The target is an EVE domain-containing protein from Natranaerobius thermophilus, possibly just one domain of it. Its site centres on a helical stretch and the neighbouring loops, and the binder is a 125-residue nanobody. All structures and binding effects here are computed, not measured.

Target sequence: MYYIFIVNDYMLGDQVIPGKEIVDKLLNNNIWLFHSGTPNLKKIKPKDEAIIYIAGKGNRFFYANIIVEDQIKEYSLNMDIDDKFLDMFYLSCPIQVINIWSKPVYIHDIKEKLNFITDKKNYGLFFRQSTKIINKEDYHKIIEQGNNQN

Starting nanobody: QVQLVESGGGSVQAGGSLRLSCAASGTTSDLFMVGWFRQAPGKEREGVAALIKPRGSAYYADSVKGRFTVSLDNAKNTVYLQMNSLKPEDTALYYCAAARRPSPDFLSPSSYDYWGQGTQVTVSA

Computed backbone of the complex, before any changes:
Amino acid sequence: MYYIFIVNDYMLGDQVIPGKEIVDKLLNNNIWLFHSGTPNLKKIKPKDEAIIYIAGKGNRFFYANIIVEDQIKEYSLNMDIDDKFLDMFYLSCPIQVINIWSKPVYIHDIKEKLNFITDKKNYGLFFRQSTKIINKEDYHKIIEQGNNQN
Amino acid sequence: QVQLVESGGGSVQAGGSLRLSCAASGTTSDLFMVGWFRQAPGKEREGVAALIKPRGSAYYADSVKGRFTVSLDNAKNTVYLQMNSLKPEDTALYYCAAARRPSPDFLSPSSYDYWGQGTQVTVSA
Repeated sequence: MYYIFIVNDYMLGDQVIPGKEIVDKLLNNNIWLFHSGTPNLKKIKPKDEAIIYIAGKGNRFFYANIIVEDQIKEYSLNMDIDDKFLDMFYLSCPIQVINIWSKPVYIHDIKEKLNFITDKKNYGLFFRQSTKIINKEDYHKIIEQGNNQN
Repeated sequence: QVQLVESGGGSVQAGGSLRLSCAASGTTSDLFMVGWFRQAPGKEREGVAALIKPRGSAYYADSVKGRFTVSLDNAKNTVYLQMNSLKPEDTALYYCAAARRPSPDFLSPSSYDYWGQGTQVTVSA
């Protein structure tokens, strides 16, 4: 299956962990994190592919793609990130990082080509989940754009 | 379907200690967190301590840090609140609460779905 994994800034009381910082730490550790309410937890399997989207004001771009290497489980993890975040996102799987695009694919540059975005003006409605299933055609359009830009 | 029963409350002199117990029964294996709350007469219910089960992390209200310790005995499905160096201000009805869904507001009553009936703690000057 093909997914978009969506990351926003994470609010922890009076502090904010920027979404890009979260993603960079996950990719550097070859791991992805989930909480128990994450959609599609039971559907995500080894060899599934995902594109990483960094949401929120000042971001809104496709940044990387990965392959899921093993099933999602509870893992005991220590990472250089706040303990409250790790307490919330206590499910994980190993990943293989395929591409990281130094010139990311901004949503505005590609949204007209994407079938899953049926309302181009209000495209943000399609990125409100932390995981989203997409079809192979849309997945490859994003990959092609990212690879062509880099 | 989680039932929570608190015990261990009572009266103690200032500087003393008590250990509260929260026995959980029913479908407890997927509980995410257990919290201790308290309510003094005329005050709102406030968070005291929370234990986050997946990693065993504990969080405390500033007013009790260093004096109270939350712990879990998985074999007995029981969460404990060890209360040391008790003060008259700790006098309250103490509640155990549990939740299945993660919430970052670990010490907020609104984050919890299951509640015990409470156990009274009275600290004399």

Residues are numbered sequentially along each chain, not by an antibody scheme. At the start, the binder's CDR2 surrounds target Asp87: Ile52 packs against it, Ser57 and Tyr59 hydrogen-bond to it, and Arg55 forms salt bridges with it and target Asp83. CDR1 and CDR3 cover target Met88.

If S103N is introduced into CDR3, the predicted verdict for binding is improvement. Serine and asparagine alike only graze target Met88, so local contacts do not explain the gain. Elsewhere, binder Tyr59 picks up a hydrogen bond to the backbone of target Lys84. This design becomes the running best.

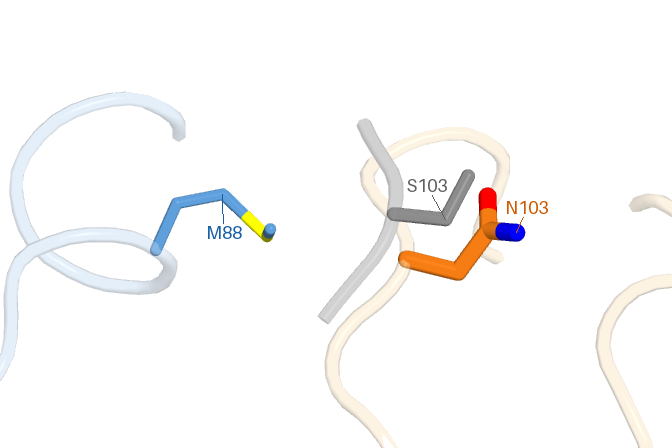
S103N beside target Met88, with the old side chain gray, the new one orange and target residues blue. In every panel, a dashed line is a polar contact in that particular model; the text follows the consensus of the predictions, so the two can differ.

The computed change in binding for F32H is an increase. In CDR1, phenylalanine lies against target Met88 and Tyr90. Histidine gives up Met88, keeps Tyr90 and hydrogen-bonds to target Glu74, so a polar ring seems to suit this spot beside a carboxylate. Binder Arg101 and Pro102 gain contact with target Ser36 and Tyr90 respectively, while Tyr59 loses its new backbone bond. The substitution is carried forward.

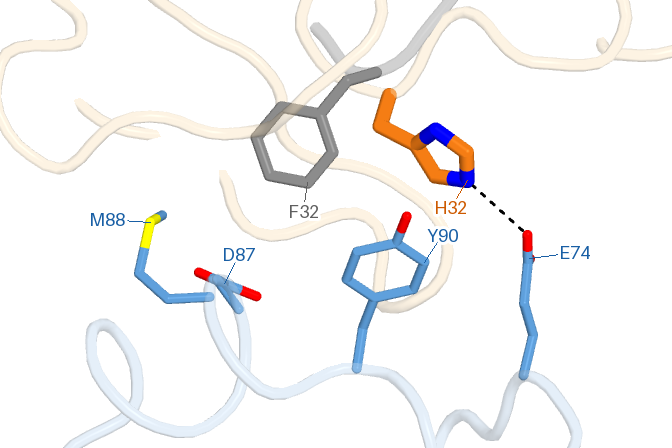
F32H with target Glu74, Asp87, Met88 and Tyr90.

With P104L+D105H, the binder is expected to bind the target more avidly. Binder Pro104 contacts only target Met88, whereas leucine also reaches Leu12 and Lys84. Position 105 has no lasting contact before or after. Broader hydrophobic packing by CDR3 is a plausible cause, though neither substitution is tested alone. Both join the running best.

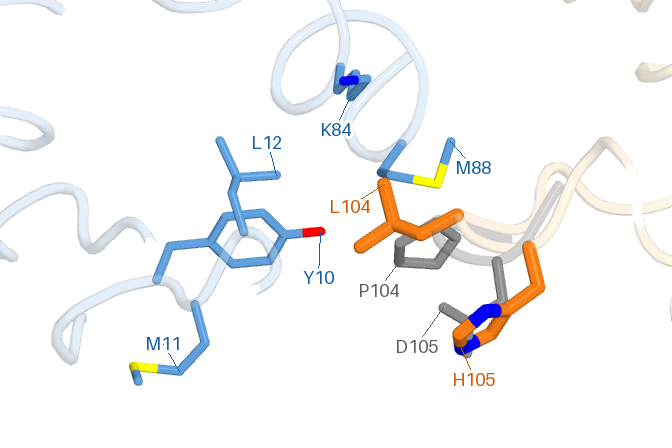
P104L+D105H with target Tyr10, Met11, Leu12, Lys84 and Met88.

A change is made to the binder, Y59L, and the predicted outcome is a steep decline. In CDR2, tyrosine rests against target Lys84 and hydrogen-bonds to Asp87. Leucine cannot supply that bond, which may be why the model finds no reliable placement for this design. Tyr59 stays.

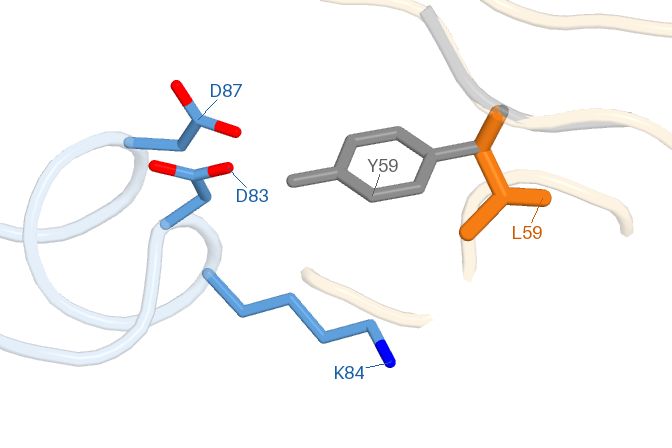
Y59L laid onto the earlier design's pose, with target Asp83, Lys84 and Asp87.

The thing to know about Y59A is that it greatly weakens the modelled interaction. No trustworthy complex emerges, but a methyl group presumably replaces neither the ring against target Lys84 nor the bond to Asp87. The substitution is dropped.

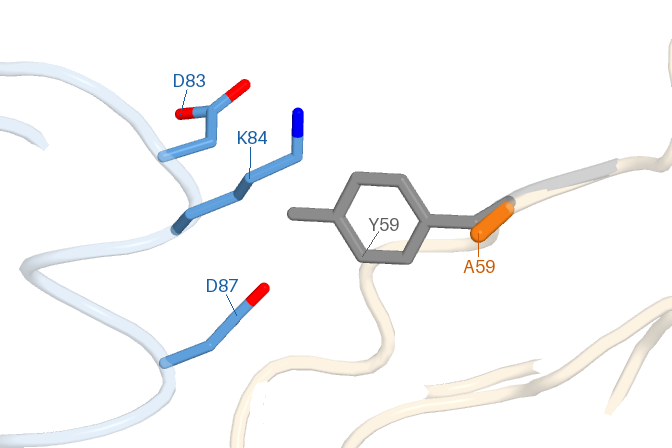
Y59A overlaid on the earlier pose, near target Asp83, Lys84 and Asp87.

Judged against the running best, the S57R design's predicted hold on the target is far looser. Binder Ser57 hydrogen-bonds to target Asp87, while the arginine design cannot be placed with confidence. Although its charge complements the acid, arginine may be too bulky among the CDR2 residues already gathered there. Serine is retained.

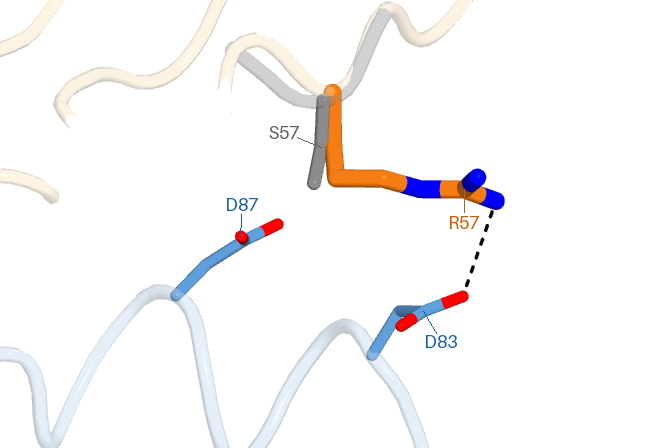
S57R with target Asp83 and Asp87.

If S108D is introduced, predicted binding is about the same. Neither residue at this CDR3 position keeps contact with the target, so the added charge probably has little to act on. The running best stands.

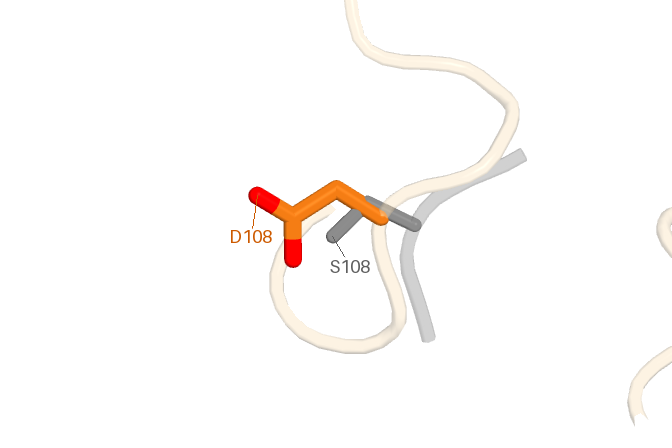
S108D, with no target residue near enough to draw.

For R101S+N103D, the computed change in binding is essentially none. Binder Arg101 leans on target Ser36, and serine hydrogen-bonds to it instead. Asp103, like asparagine, only brushes target Met88. The pair appears tolerated but is not kept.

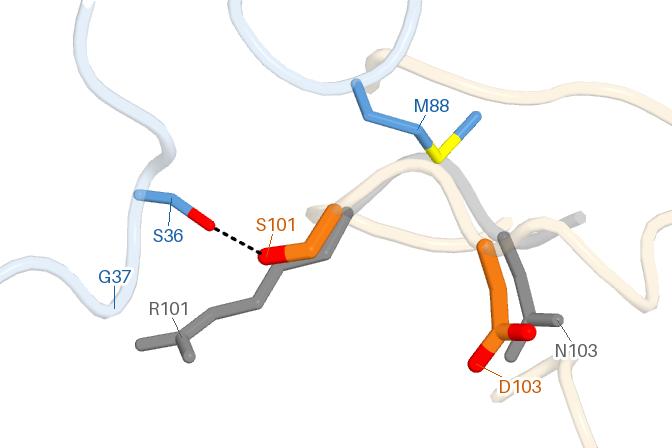
R101S+N103D with target Ser36, Gly37 and Met88.

With R101Y, the binder is expected to bind much as before. Tyrosine takes over arginine's packing against target Ser36, suggesting that this contact needs no positive charge. Binder Arg55 adds a hydrogen bond to the backbone of target Asp83, without evident benefit. Arg101 remains.

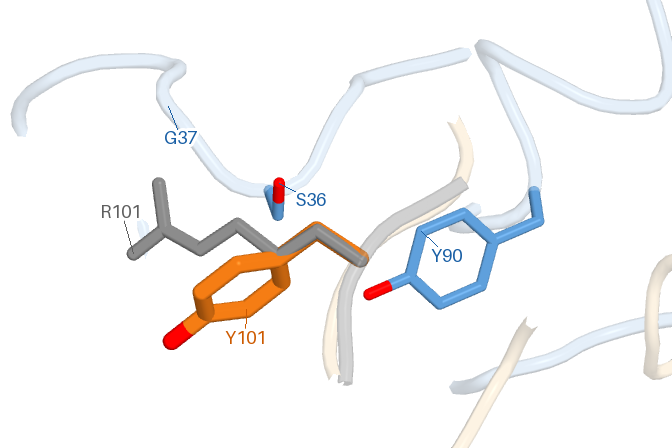
R101Y with target Ser36, Gly37 and Tyr90.

The binder next receives P54I+S57T, and the predicted outcome is a sharp decline. Ile54 keeps proline's contact with target Tyr90 and adds Glu74. Thr57 keeps serine's hydrogen bond to target Asp87 and also packs against it. These contacts do not explain the loss. Proline may shape CDR2, or threonine's methyl group may crowd it, but the effects cannot be separated. Neither is adopted.

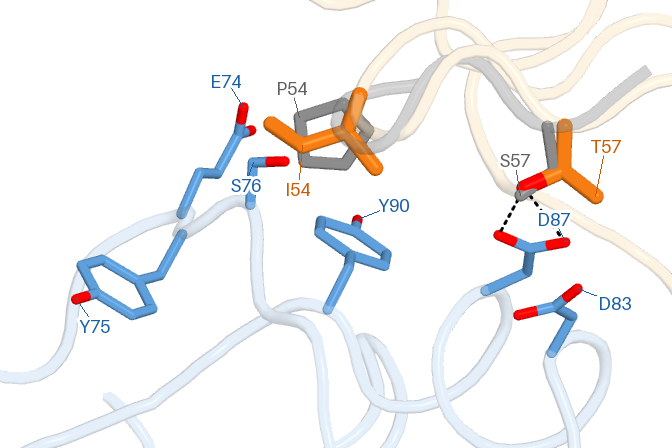
P54I+S57T with target residues including Glu74, Asp83, Asp87 and Tyr90.

The main point about I52V+S57I is that it severely weakens the predicted interaction. Both original binder residues engage target Asp87, and the new design has no dependable pose. Valine shortens one side chain, while isoleucine swaps the other's hydroxyl for nonpolar bulk beside a charge. Either could be responsible, and both are discarded.

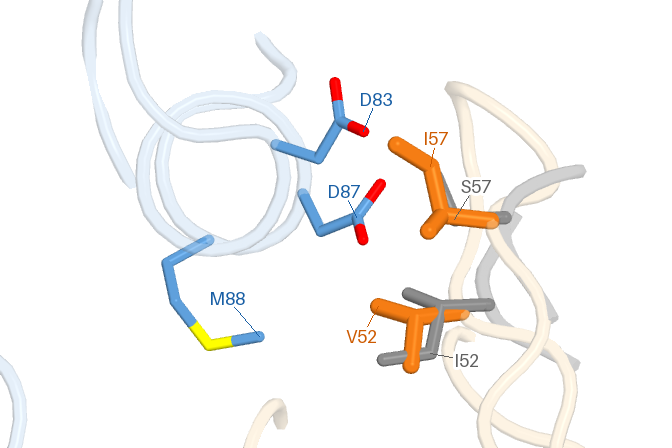
I52V+S57I laid onto the earlier pose, with target Asp83, Asp87 and Met88.

Compared with the running best, the R101Q design's modelled hold is neither firmer nor looser. Glutamine replaces arginine's packing on target Ser36 with hydrogen bonds to Ser36 and Tyr90. Such bonds may gain little when they merely replace bonds to water. The substitution is not carried forward.

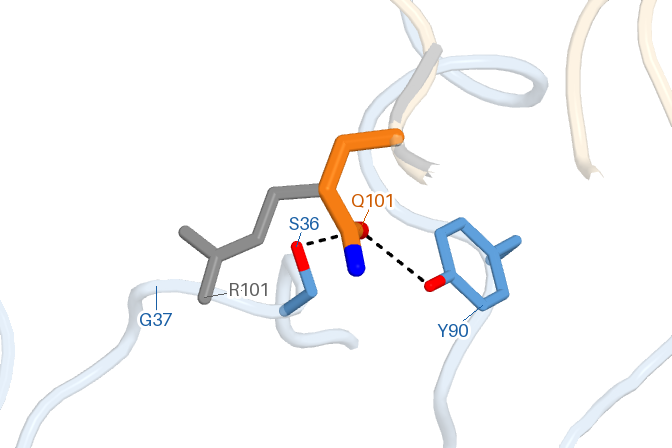
R101Q with target Ser36, Gly37 and Tyr90.

If H32G+Y59L is introduced, the predicted verdict is severe impairment. The binder loses the histidine that meets target Glu74 and Tyr90 and the tyrosine that meets Lys84 and Asp87, and its placement becomes uncertain. Y59L alone already causes a large predicted loss, so glycine's share is unknown. The running best is unchanged.

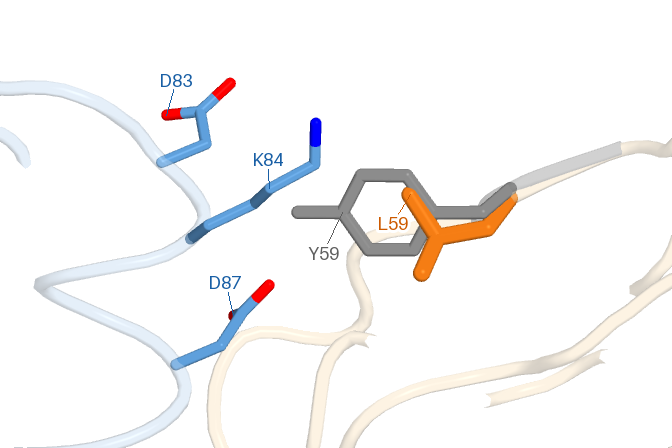
Y59L from H32G+Y59L, overlaid on the earlier pose with target Asp83, Lys84 and Asp87.

Computed binding for I52M shows no real change. Methionine sits against target Asp87 as isoleucine does, and binder Arg55 gains a hydrogen bond to the backbone of target Asp83. Another sizeable nonpolar side chain apparently serves here, but Ile52 is kept.

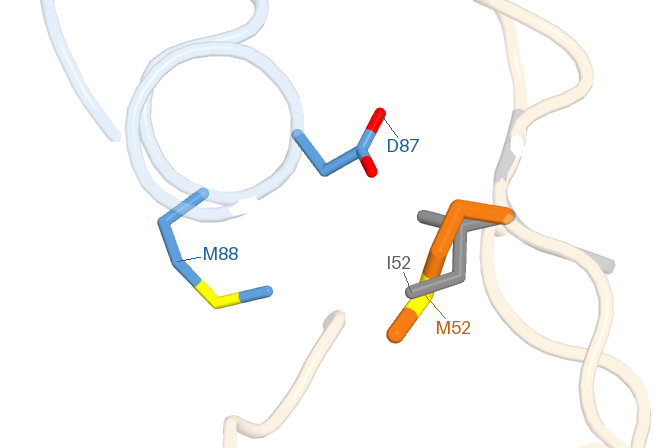
I52M with target Asp87 and Met88.

With P102M+L104A, the binder is expected to bind far less avidly. In the running best, Pro102 lies against target Met88 and Tyr90, and Leu104 against target Leu12, Lys84 and Met88. The new design yields no convincing complex. Removing proline may loosen CDR3, and alanine may leave a hydrophobic patch uncovered, though neither effect is isolated. The pair is set aside.

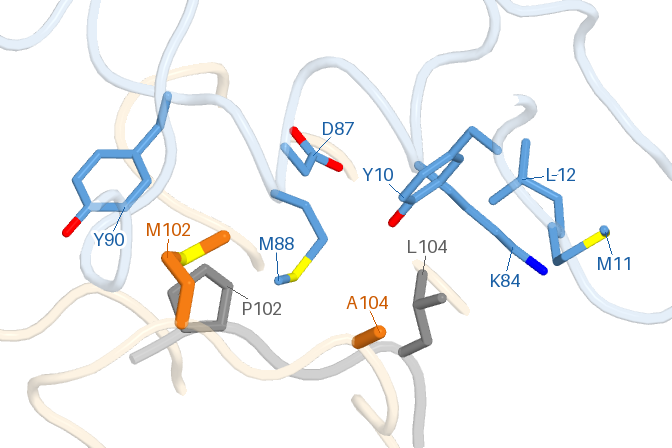
P102M+L104A with target residues including Leu12, Lys84, Met88 and Tyr90.

The substitution N103L is made, and the predicted outcome for binding is a decline. Leucine skims target Met88 just as asparagine does, so contacts offer no explanation. A polar side chain may better suit the loop's shape or its exposure to water. Asn103 stays.

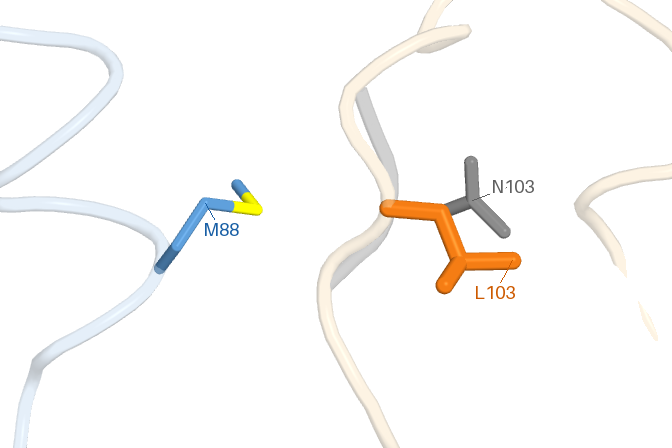
N103L beside target Met88.

What matters about Y59N is that it greatly weakens the modelled interaction. No reliable pose results. Asparagine can form hydrogen bonds, but is probably too short to lie along target Lys84 and reach Asp87 as tyrosine does. The design is not adopted.

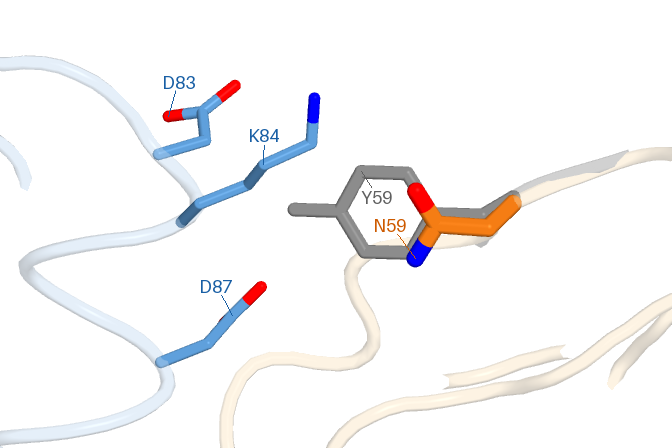
Y59N laid onto the earlier pose, with target Asp83, Lys84 and Asp87.

The best design overall carries S103N+F32H+P104L+D105H. It is predicted to be far better than the start, with moderate confidence in its modelled interface.

Final sequence: QVQLVESGGGSVQAGGSLRLSCAASGTTSDLHMVGWFRQAPGKEREGVAALIKPRGSAYYADSVKGRFTVSLDNAKNTVYLQMNSLKPEDTALYYCAAARRPNLHFLSPSSYDYWGQGTQVTVSA

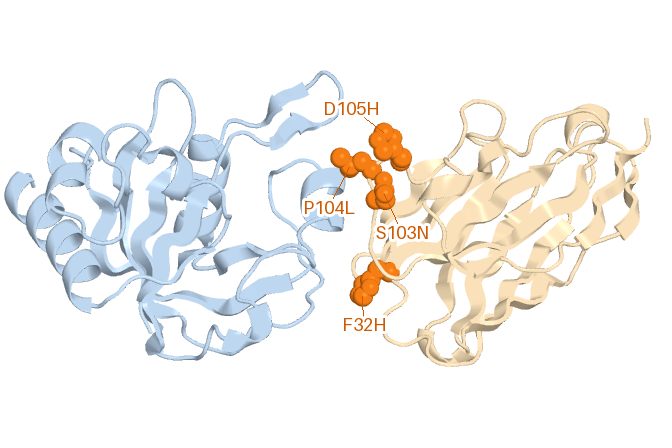
The whole final complex, with the target pale blue, the binder pale orange and side chains that differ from the start as orange spheres.

The predictions favor a binder whose CDR2 encloses target Asp87. That means a sizeable nonpolar residue at 52, a small hydrogen-bonding serine at 57, and Tyr59, which also lies against target Lys84. Binder Arg55, never varied, pairs with target Asp83 and Asp87 and bonds to the backbone of Leu77. Around target Tyr90, the favored arrangement has binder Pro54, Pro102 and a polar ring, His32, that reaches target Glu74. In CDR3, it has a polar residue at 103 and hydrophobic Leu104, introduced together with His105, covering target Leu12, Lys84 and Met88.

Binder positions 101 and 108 tolerate the substitutions tried. The predictions argue against replacing Tyr59 with a smaller side chain, enlarging Ser57, putting leucine at 103, or giving up Pro102 and Leu104 together. Extra contacts alone do not ensure better predicted binding.